Biochemist: The target is the antitoxin HicB from Knoellia, with this sequence: MSRPTYRVDALKREGWWLLTSPDAPGAVSQVRTLGQADEHAREAIAFVLGLAEDSFDLTVVPELPKALQAKVSKAKQGIRDLEALQREAGAMSREAVQELAAAGFKGREIAVVLGVSPQRVSQLAKSSGGPQQRVTARATPRSRAASMPAATKNGAARRK

The starting minibinder is: SELRKEYERLARELIKANQEILEFAKEVEGREITEEEKEKWEELLETKMETFEELREVKKRMAQ

Predicted structure:
């Protein structure tokens, strides 16, 4: 089920960040640091709209000097572009794992071809979650390696 | 009932408190404030926080 995302404007005033929302008029809260904004704005918005606090997401938008708005916008776009490329690479990697497995390659051979760890191959094989993902069920027998740090080395989810 | 009337009263007080905070914030934008204005600011925030806490408690009792 899709969750709504509400905007929270944060205005710096006299040592406080005032939090308001155009999506929830009357929801006002205040915090000392922006790291506290989600919790406090969430409580106020949930109250004003009559919602459960866990039924929506927030996007906090801090007030910026005009001279910095373009720089921050460019930086944010770069971050979004990176995230999109990571999702795309993950999707392409998952597809490649599926095709190589269908062609008869074993997990460790797929790892060599793609330049990733065997653990990462196993994760990619599992990440589709759909009923049609039976091809790689046999690919993960011995992934408990004694040096467990390697198991978390594969950082990014490669879906999409 | 009595809880709903109390809820409505507190909700109106909260709206008023929030409006006063926003008006103060707009008035002092871009300037230094006096010591008296700092005290007023802290009082506005305290009043709003107290009102919200009372409203939260009334809402809990209404949901029992």

All structures and outcomes here are computed rather than measured, and come from assessing the interface in predicted complexes. What does I33L do in the binder?

Structural biologist: It is predicted to bind about as well as the start. The mutation moves the branch point of a hydrophobic side chain in the loop between the binder's helices. Neither design is placed reliably on the target, so there are no contacts to compare, and the start is kept.

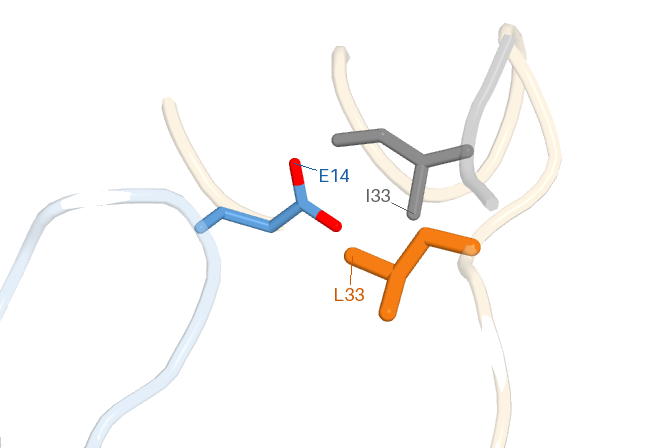
I33L near target E14, with the old side chain in gray, the new one in orange and the target's residues in blue. Throughout, dashed lines are the polar contacts of just the one model drawn; the text counts only contacts that most of the models share.

Biochemist: What about N18F+K48R+L55I?

Structural biologist: By the model, this variant is less likely to bind. An amide in helix 1 becomes an aromatic ring, while helix 2 takes two conservative substitutions. The binder's position on the target stays uncertain, and no single mutation can be blamed. All three are dropped.

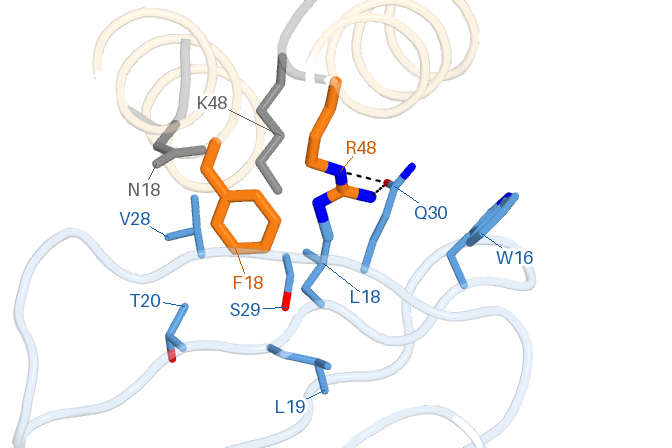
N18F and K48R, with target residues including W16, L18, V28 and Q30.

Biochemist: And N18Y alone?

Structural biologist: Predicted binding is worse than for the start, so N18 stays. Tyrosine keeps a polar group but is much bulkier than asparagine. Size may be the trouble, though there is no dependable complex in which to check that.

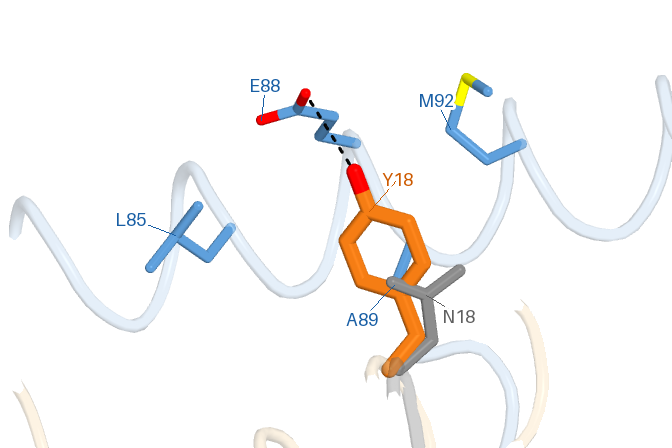
N18Y with target L85, E88, A89 and M92, the old binder laid onto the new pose.

Biochemist: How does L55I fare by itself?

Structural biologist: The modelled chance of binding hardly changes. The starting leucine has no reliable contacts, whereas the isoleucine in helix 2 rests against target F47. That is a reasonable hydrophobic pairing, but it brings no clear gain, and the start remains the best design so far.

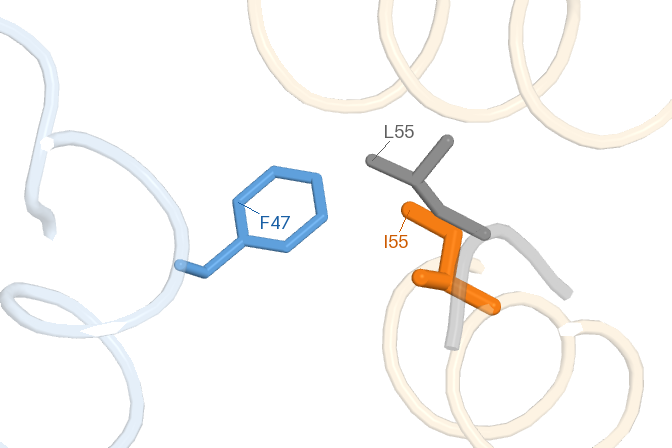
L55I beside target F47.

Biochemist: What happens with I33H in the loop?

Structural biologist: This variant is about as likely to bind as the start, by the model. Exchanging a hydrocarbon side chain for a polar imidazole ring still leaves the binder without a settled place on the target. I33 is retained.

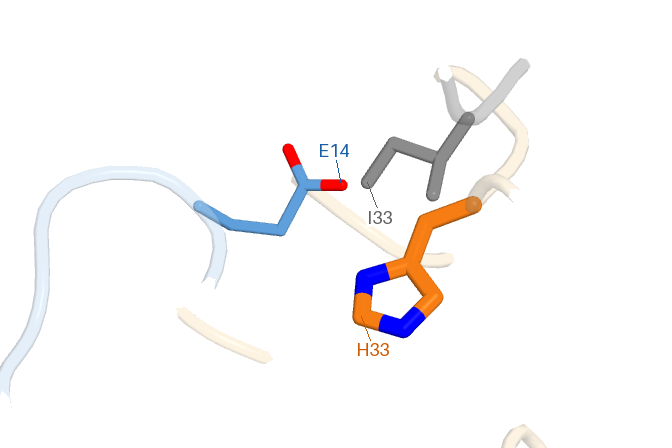
I33H shown with target E14.

Biochemist: And the combination E29D+K48M+L55V?

Structural biologist: It is predicted to bind worse and is set aside. The mutations shorten an acidic side chain in the loop, remove a positive charge from helix 2 and shrink a hydrophobic residue farther along that helix. The arrangement of the complex is too uncertain for contacts to explain the decline.

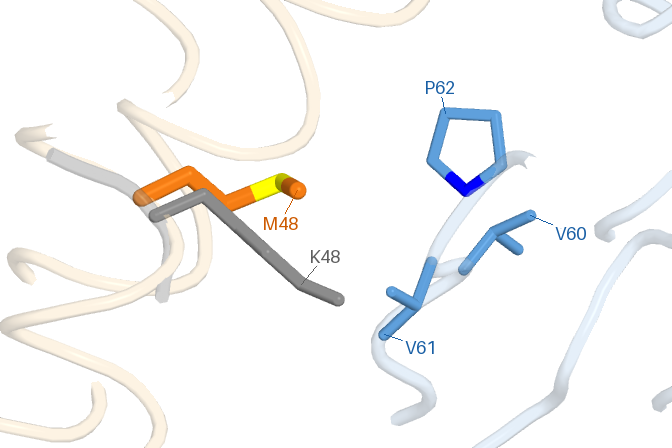
K48M with target V60, V61 and P62, the old binder superimposed on the new pose.

Biochemist: What does F52M do in helix 2?

Structural biologist: It makes the binder more likely to bind, by the model. With phenylalanine there is no trustworthy placement; with methionine the binder settles onto the target, and M52 lies against target E43. A slender, flexible side chain may fit along the glutamate's carbon atoms more easily than a rigid ring does. This becomes the best design so far, and F52M is carried forward.

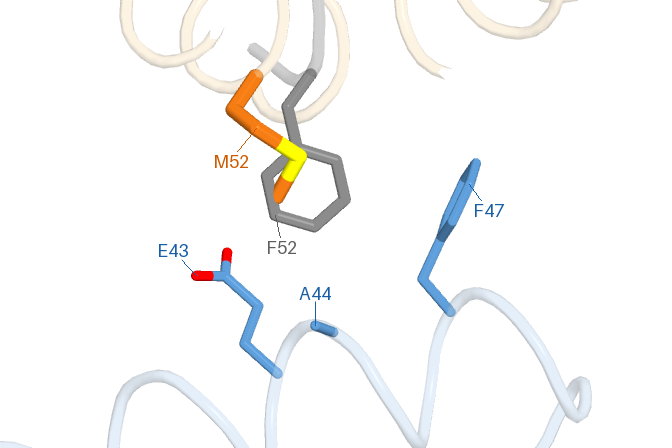
F52M with target E43, A44 and F47.

Biochemist: On that background, what comes of A25F+E29T+R56Y?

Structural biologist: Predicted binding is far worse. Beforehand, binder A25 in helix 1 only grazes target L11 and L18, the loop's E29 brushes target R13, and R56 in helix 2 forms a salt bridge with target E43. Afterward, the binder has no definite placement. Tyrosine cannot supply arginine's charge, and phenylalanine might crowd the space around an alanine, but these effects cannot be separated. None of the mutations is kept.

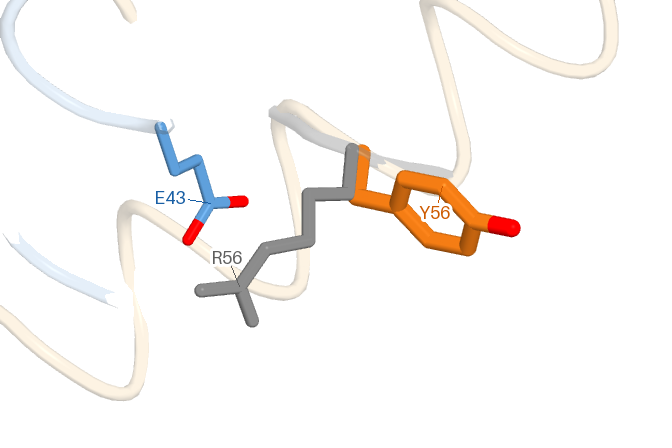
R56Y and target E43, with the variant laid onto the earlier design's pose.

Biochemist: How about N18V?

Structural biologist: The model makes it much less likely to bind than the best design so far. Binder N18 hydrogen-bonds to the backbone of target G26 and sits against target V28, while the valine variant cannot be placed with confidence. Valine is similar in size but its side chain cannot hydrogen-bond, which suggests that the amide matters here. N18 stays.

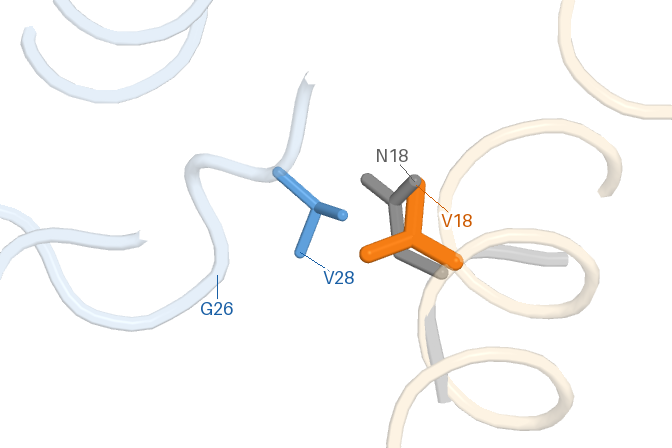
N18V with target G26 and V28, the variant overlaid on the earlier design's pose.

Biochemist: And N18E+E42L+R56H?

Structural biologist: This variant is also predicted to bind far worse, and is discarded. It alters the residue that bonds to target G26, the one that pairs with target E43, and binder E42 in helix 2, which only skims target E14 and W16. No reliable complex remains. Glutamate lacks asparagine's hydrogen-bond donor, and histidine is shorter than arginine and mostly uncharged. Either could contribute, as could E42L.

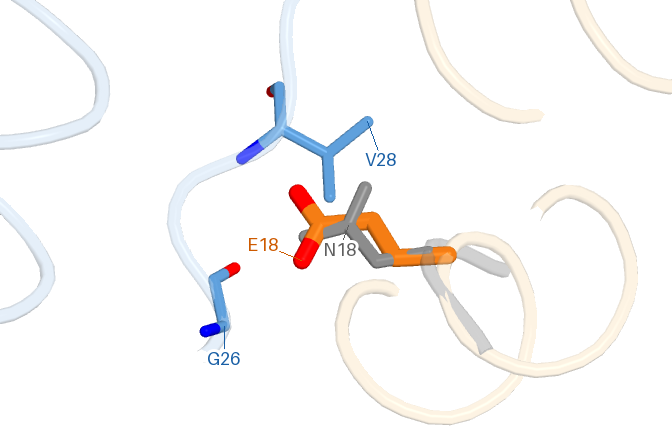
N18E with target G26 and V28, the variant placed on the earlier design's pose.

Biochemist: What does K48M do on its own?

Structural biologist: Binding becomes less likely, by the model. Binder K48 hydrogen-bonds to the backbone of target V28 and to target Q30, and also lies along that glutamine. Methionine has a similar reach but no charged, hydrogen-donating tip, and with it the docking becomes uncertain. Length alone seems insufficient, and the lysine is retained.

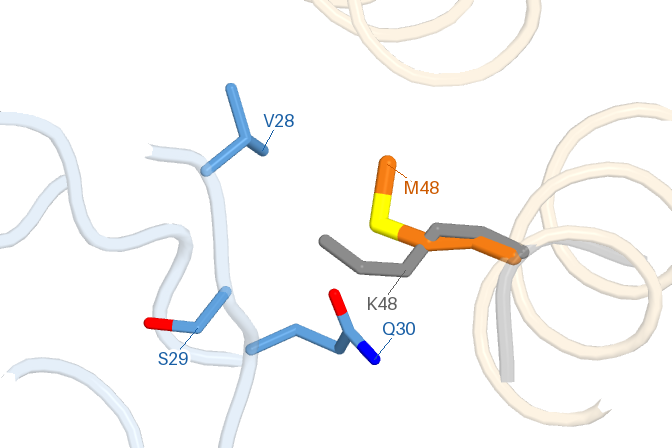
K48M with target V28, S29 and Q30, the variant superimposed on the earlier design's pose.

Biochemist: And K48I at the same position?

Structural biologist: It is predicted to bind much worse than the best design so far and is not kept. Again the binder loses its defined position. Isoleucine cannot make lysine's hydrogen bonds to target V28 and Q30, and its short, branched shape may suit the site even less than methionine's.

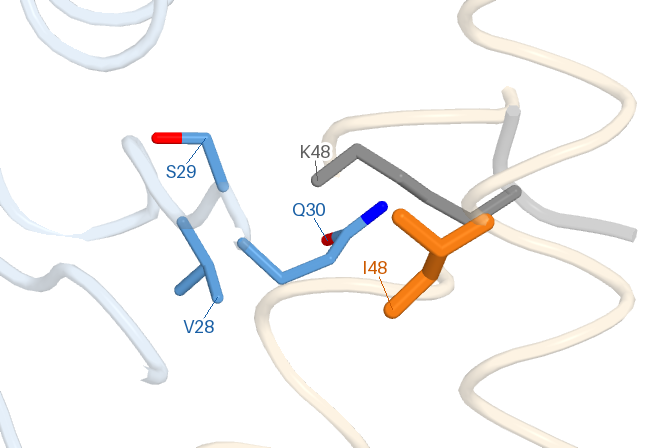
K48I with target V28, S29 and Q30.

Biochemist: What is the result of I33V?

Structural biologist: Predicted binding is essentially unchanged. Valine touches target E14 as isoleucine does, so the extra carbon appears dispensable in this loop. Elsewhere, the contact between binder M52 and target E43 disappears without an evident overall cost. With nothing gained, I33 stays.

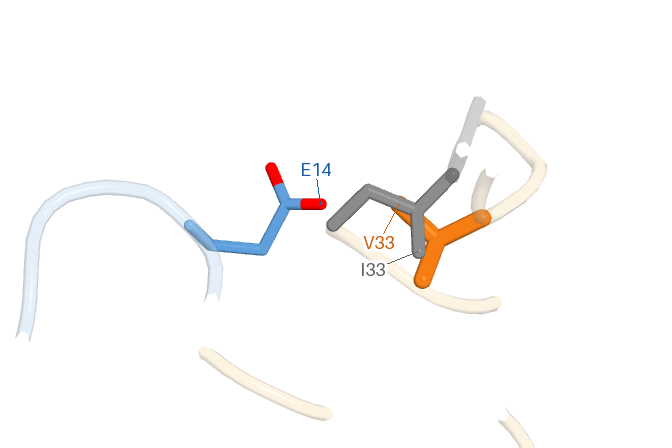
I33V next to target E14.

Biochemist: How does Y7L+K48R+M49W turn out?

Structural biologist: By the model, it is far more likely to bind. Binder R48 keeps lysine's hydrogen bonds to the target's V28 backbone and Q30, and now rests against target V28 and S29. Beside it, M49 contacts target W16 before the mutation, whereas W49 meets target H40. In helix 1, Y7 makes only glancing contact with target F47, and L7 has no consistent partner on the target.

That helix also gains contacts: binder I15 with target F47, I21 with target V28, and L22 with target G26. Arginine's flat, charged end and tryptophan's broad ring may help seat both helices more closely, although no one mutation can take the credit. All three join F52M in the best design so far.

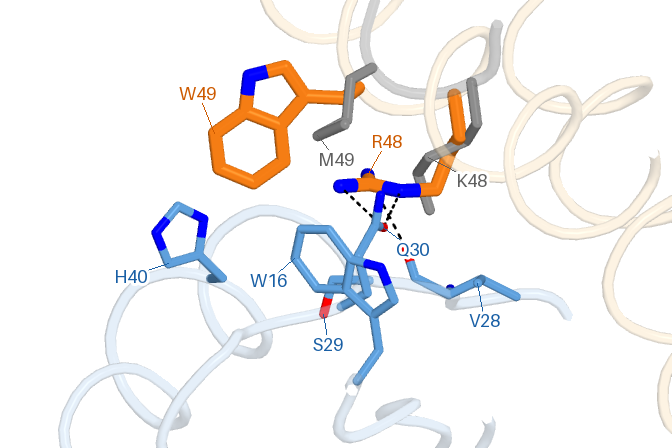
K48R and M49W with target W16, V28, S29, Q30 and H40.

Biochemist: From there, what about L14K+L45N+R48N?

Structural biologist: It is predicted to bind about equally well. Binder N48 bonds to and touches target Q30, but lacks arginine's contacts with target V28 and S29. From helix 1, K14 now hydrogen-bonds to that V28 backbone while keeping leucine's contact with target F47. In helix 2, N45 sits against target W16 and Q30 as L45 does, and still hydrogen-bonds to Q30, which the leucine does through its backbone.

Elsewhere, binder W41 gains a hydrogen bond to the backbone of target R13, E42 a salt bridge with target R32, and W49 a contact with target Q30. The new interactions may offset the loss of arginine, but the variant is not carried forward.

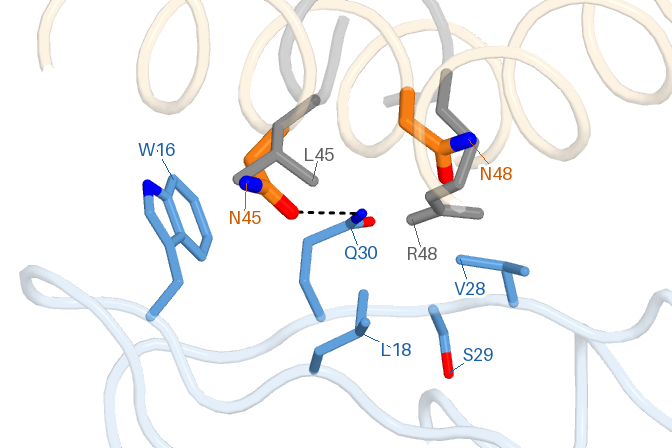
L45N and R48N with target W16, L18, V28, S29 and Q30.

Biochemist: What does R48Y do?

Structural biologist: The variant is much less likely to bind, by the model, so R48 stays. Arginine engages target V28, S29 and Q30, whereas tyrosine leaves no convincing docked arrangement. Its hydroxyl can hydrogen-bond, but the rigid, uncharged ring may be unable to present it to those partners.

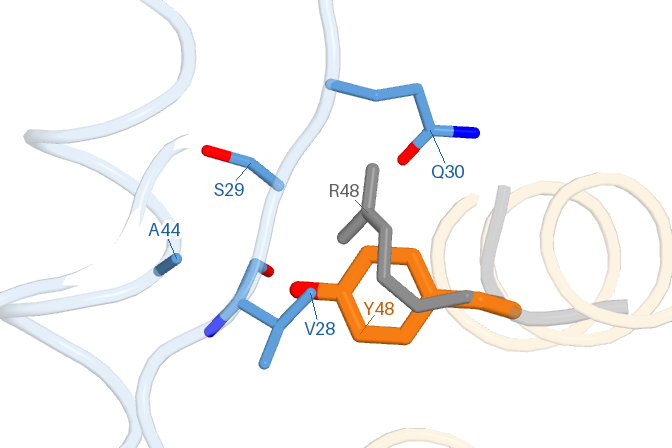
R48Y with target V28, S29, Q30 and A44, the variant laid onto the earlier design's pose.

Biochemist: And L55G?

Structural biologist: Predicted binding gets far worse, and the mutation is dropped. Binder L55 leans on target F47, and with glycine the binder's placement becomes unreliable. Removing the side chain probably uncovers part of that aromatic ring, and glycine's flexibility may also destabilize helix 2.

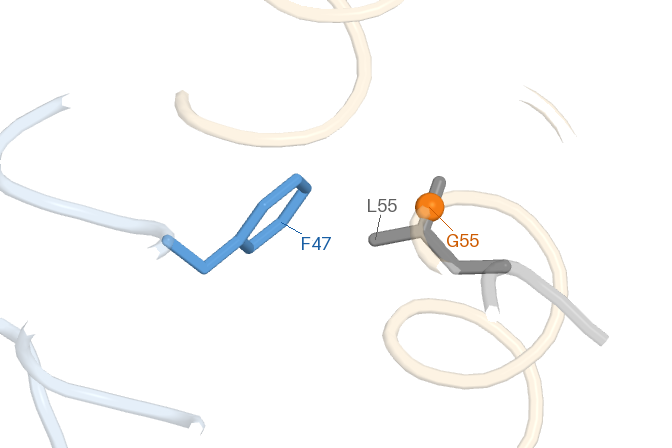
L55G shown with target F47.

Biochemist: Which design is best overall?

Structural biologist: The one carrying Y7L+K48R+M49W+F52M. It is predicted to bind far better than the start, with a confidently modelled interface. Its sequence is: SELRKELERLARELIKANQEILEFAKEVEGREITEEEKEKWEELLETRWETMEELREVKKRMAQ

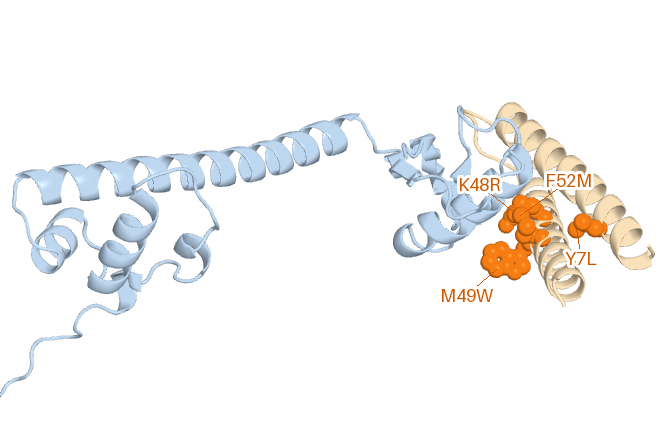
The whole final complex, with the target in pale blue, the binder in pale orange and the side chains that differ from the start as orange spheres.

Biochemist: What does this target want from a binder?

Structural biologist: The predictions favor hydrophobic contacts around well-placed hydrogen bonds. Binder A11, L14, I15 and L55 cover target F47, while I21 and L22 meet target V28. Binder W41 lies against target R13, E14 and L18, L45 against target W16 and Q30, and W49 against target H40.

For the hydrogen bonds, they favor asparagine at binder position 18, facing the target's G26 backbone, and a nonaromatic donor at 48, facing target V28 and Q30. The best design uses arginine there, though asparagine is tolerated alongside other mutations. Near target E43, they favor flexible methionine over phenylalanine at binder position 52, with R56 supplying a salt bridge. Loop position 33 appears permissive.

The choices to avoid in the binder, by these predictions, are valine or an aromatic ring at 18, methionine, isoleucine or tyrosine at 48, and glycine at 55. Replacing R56 also looks risky, although that evidence comes only from combined mutations.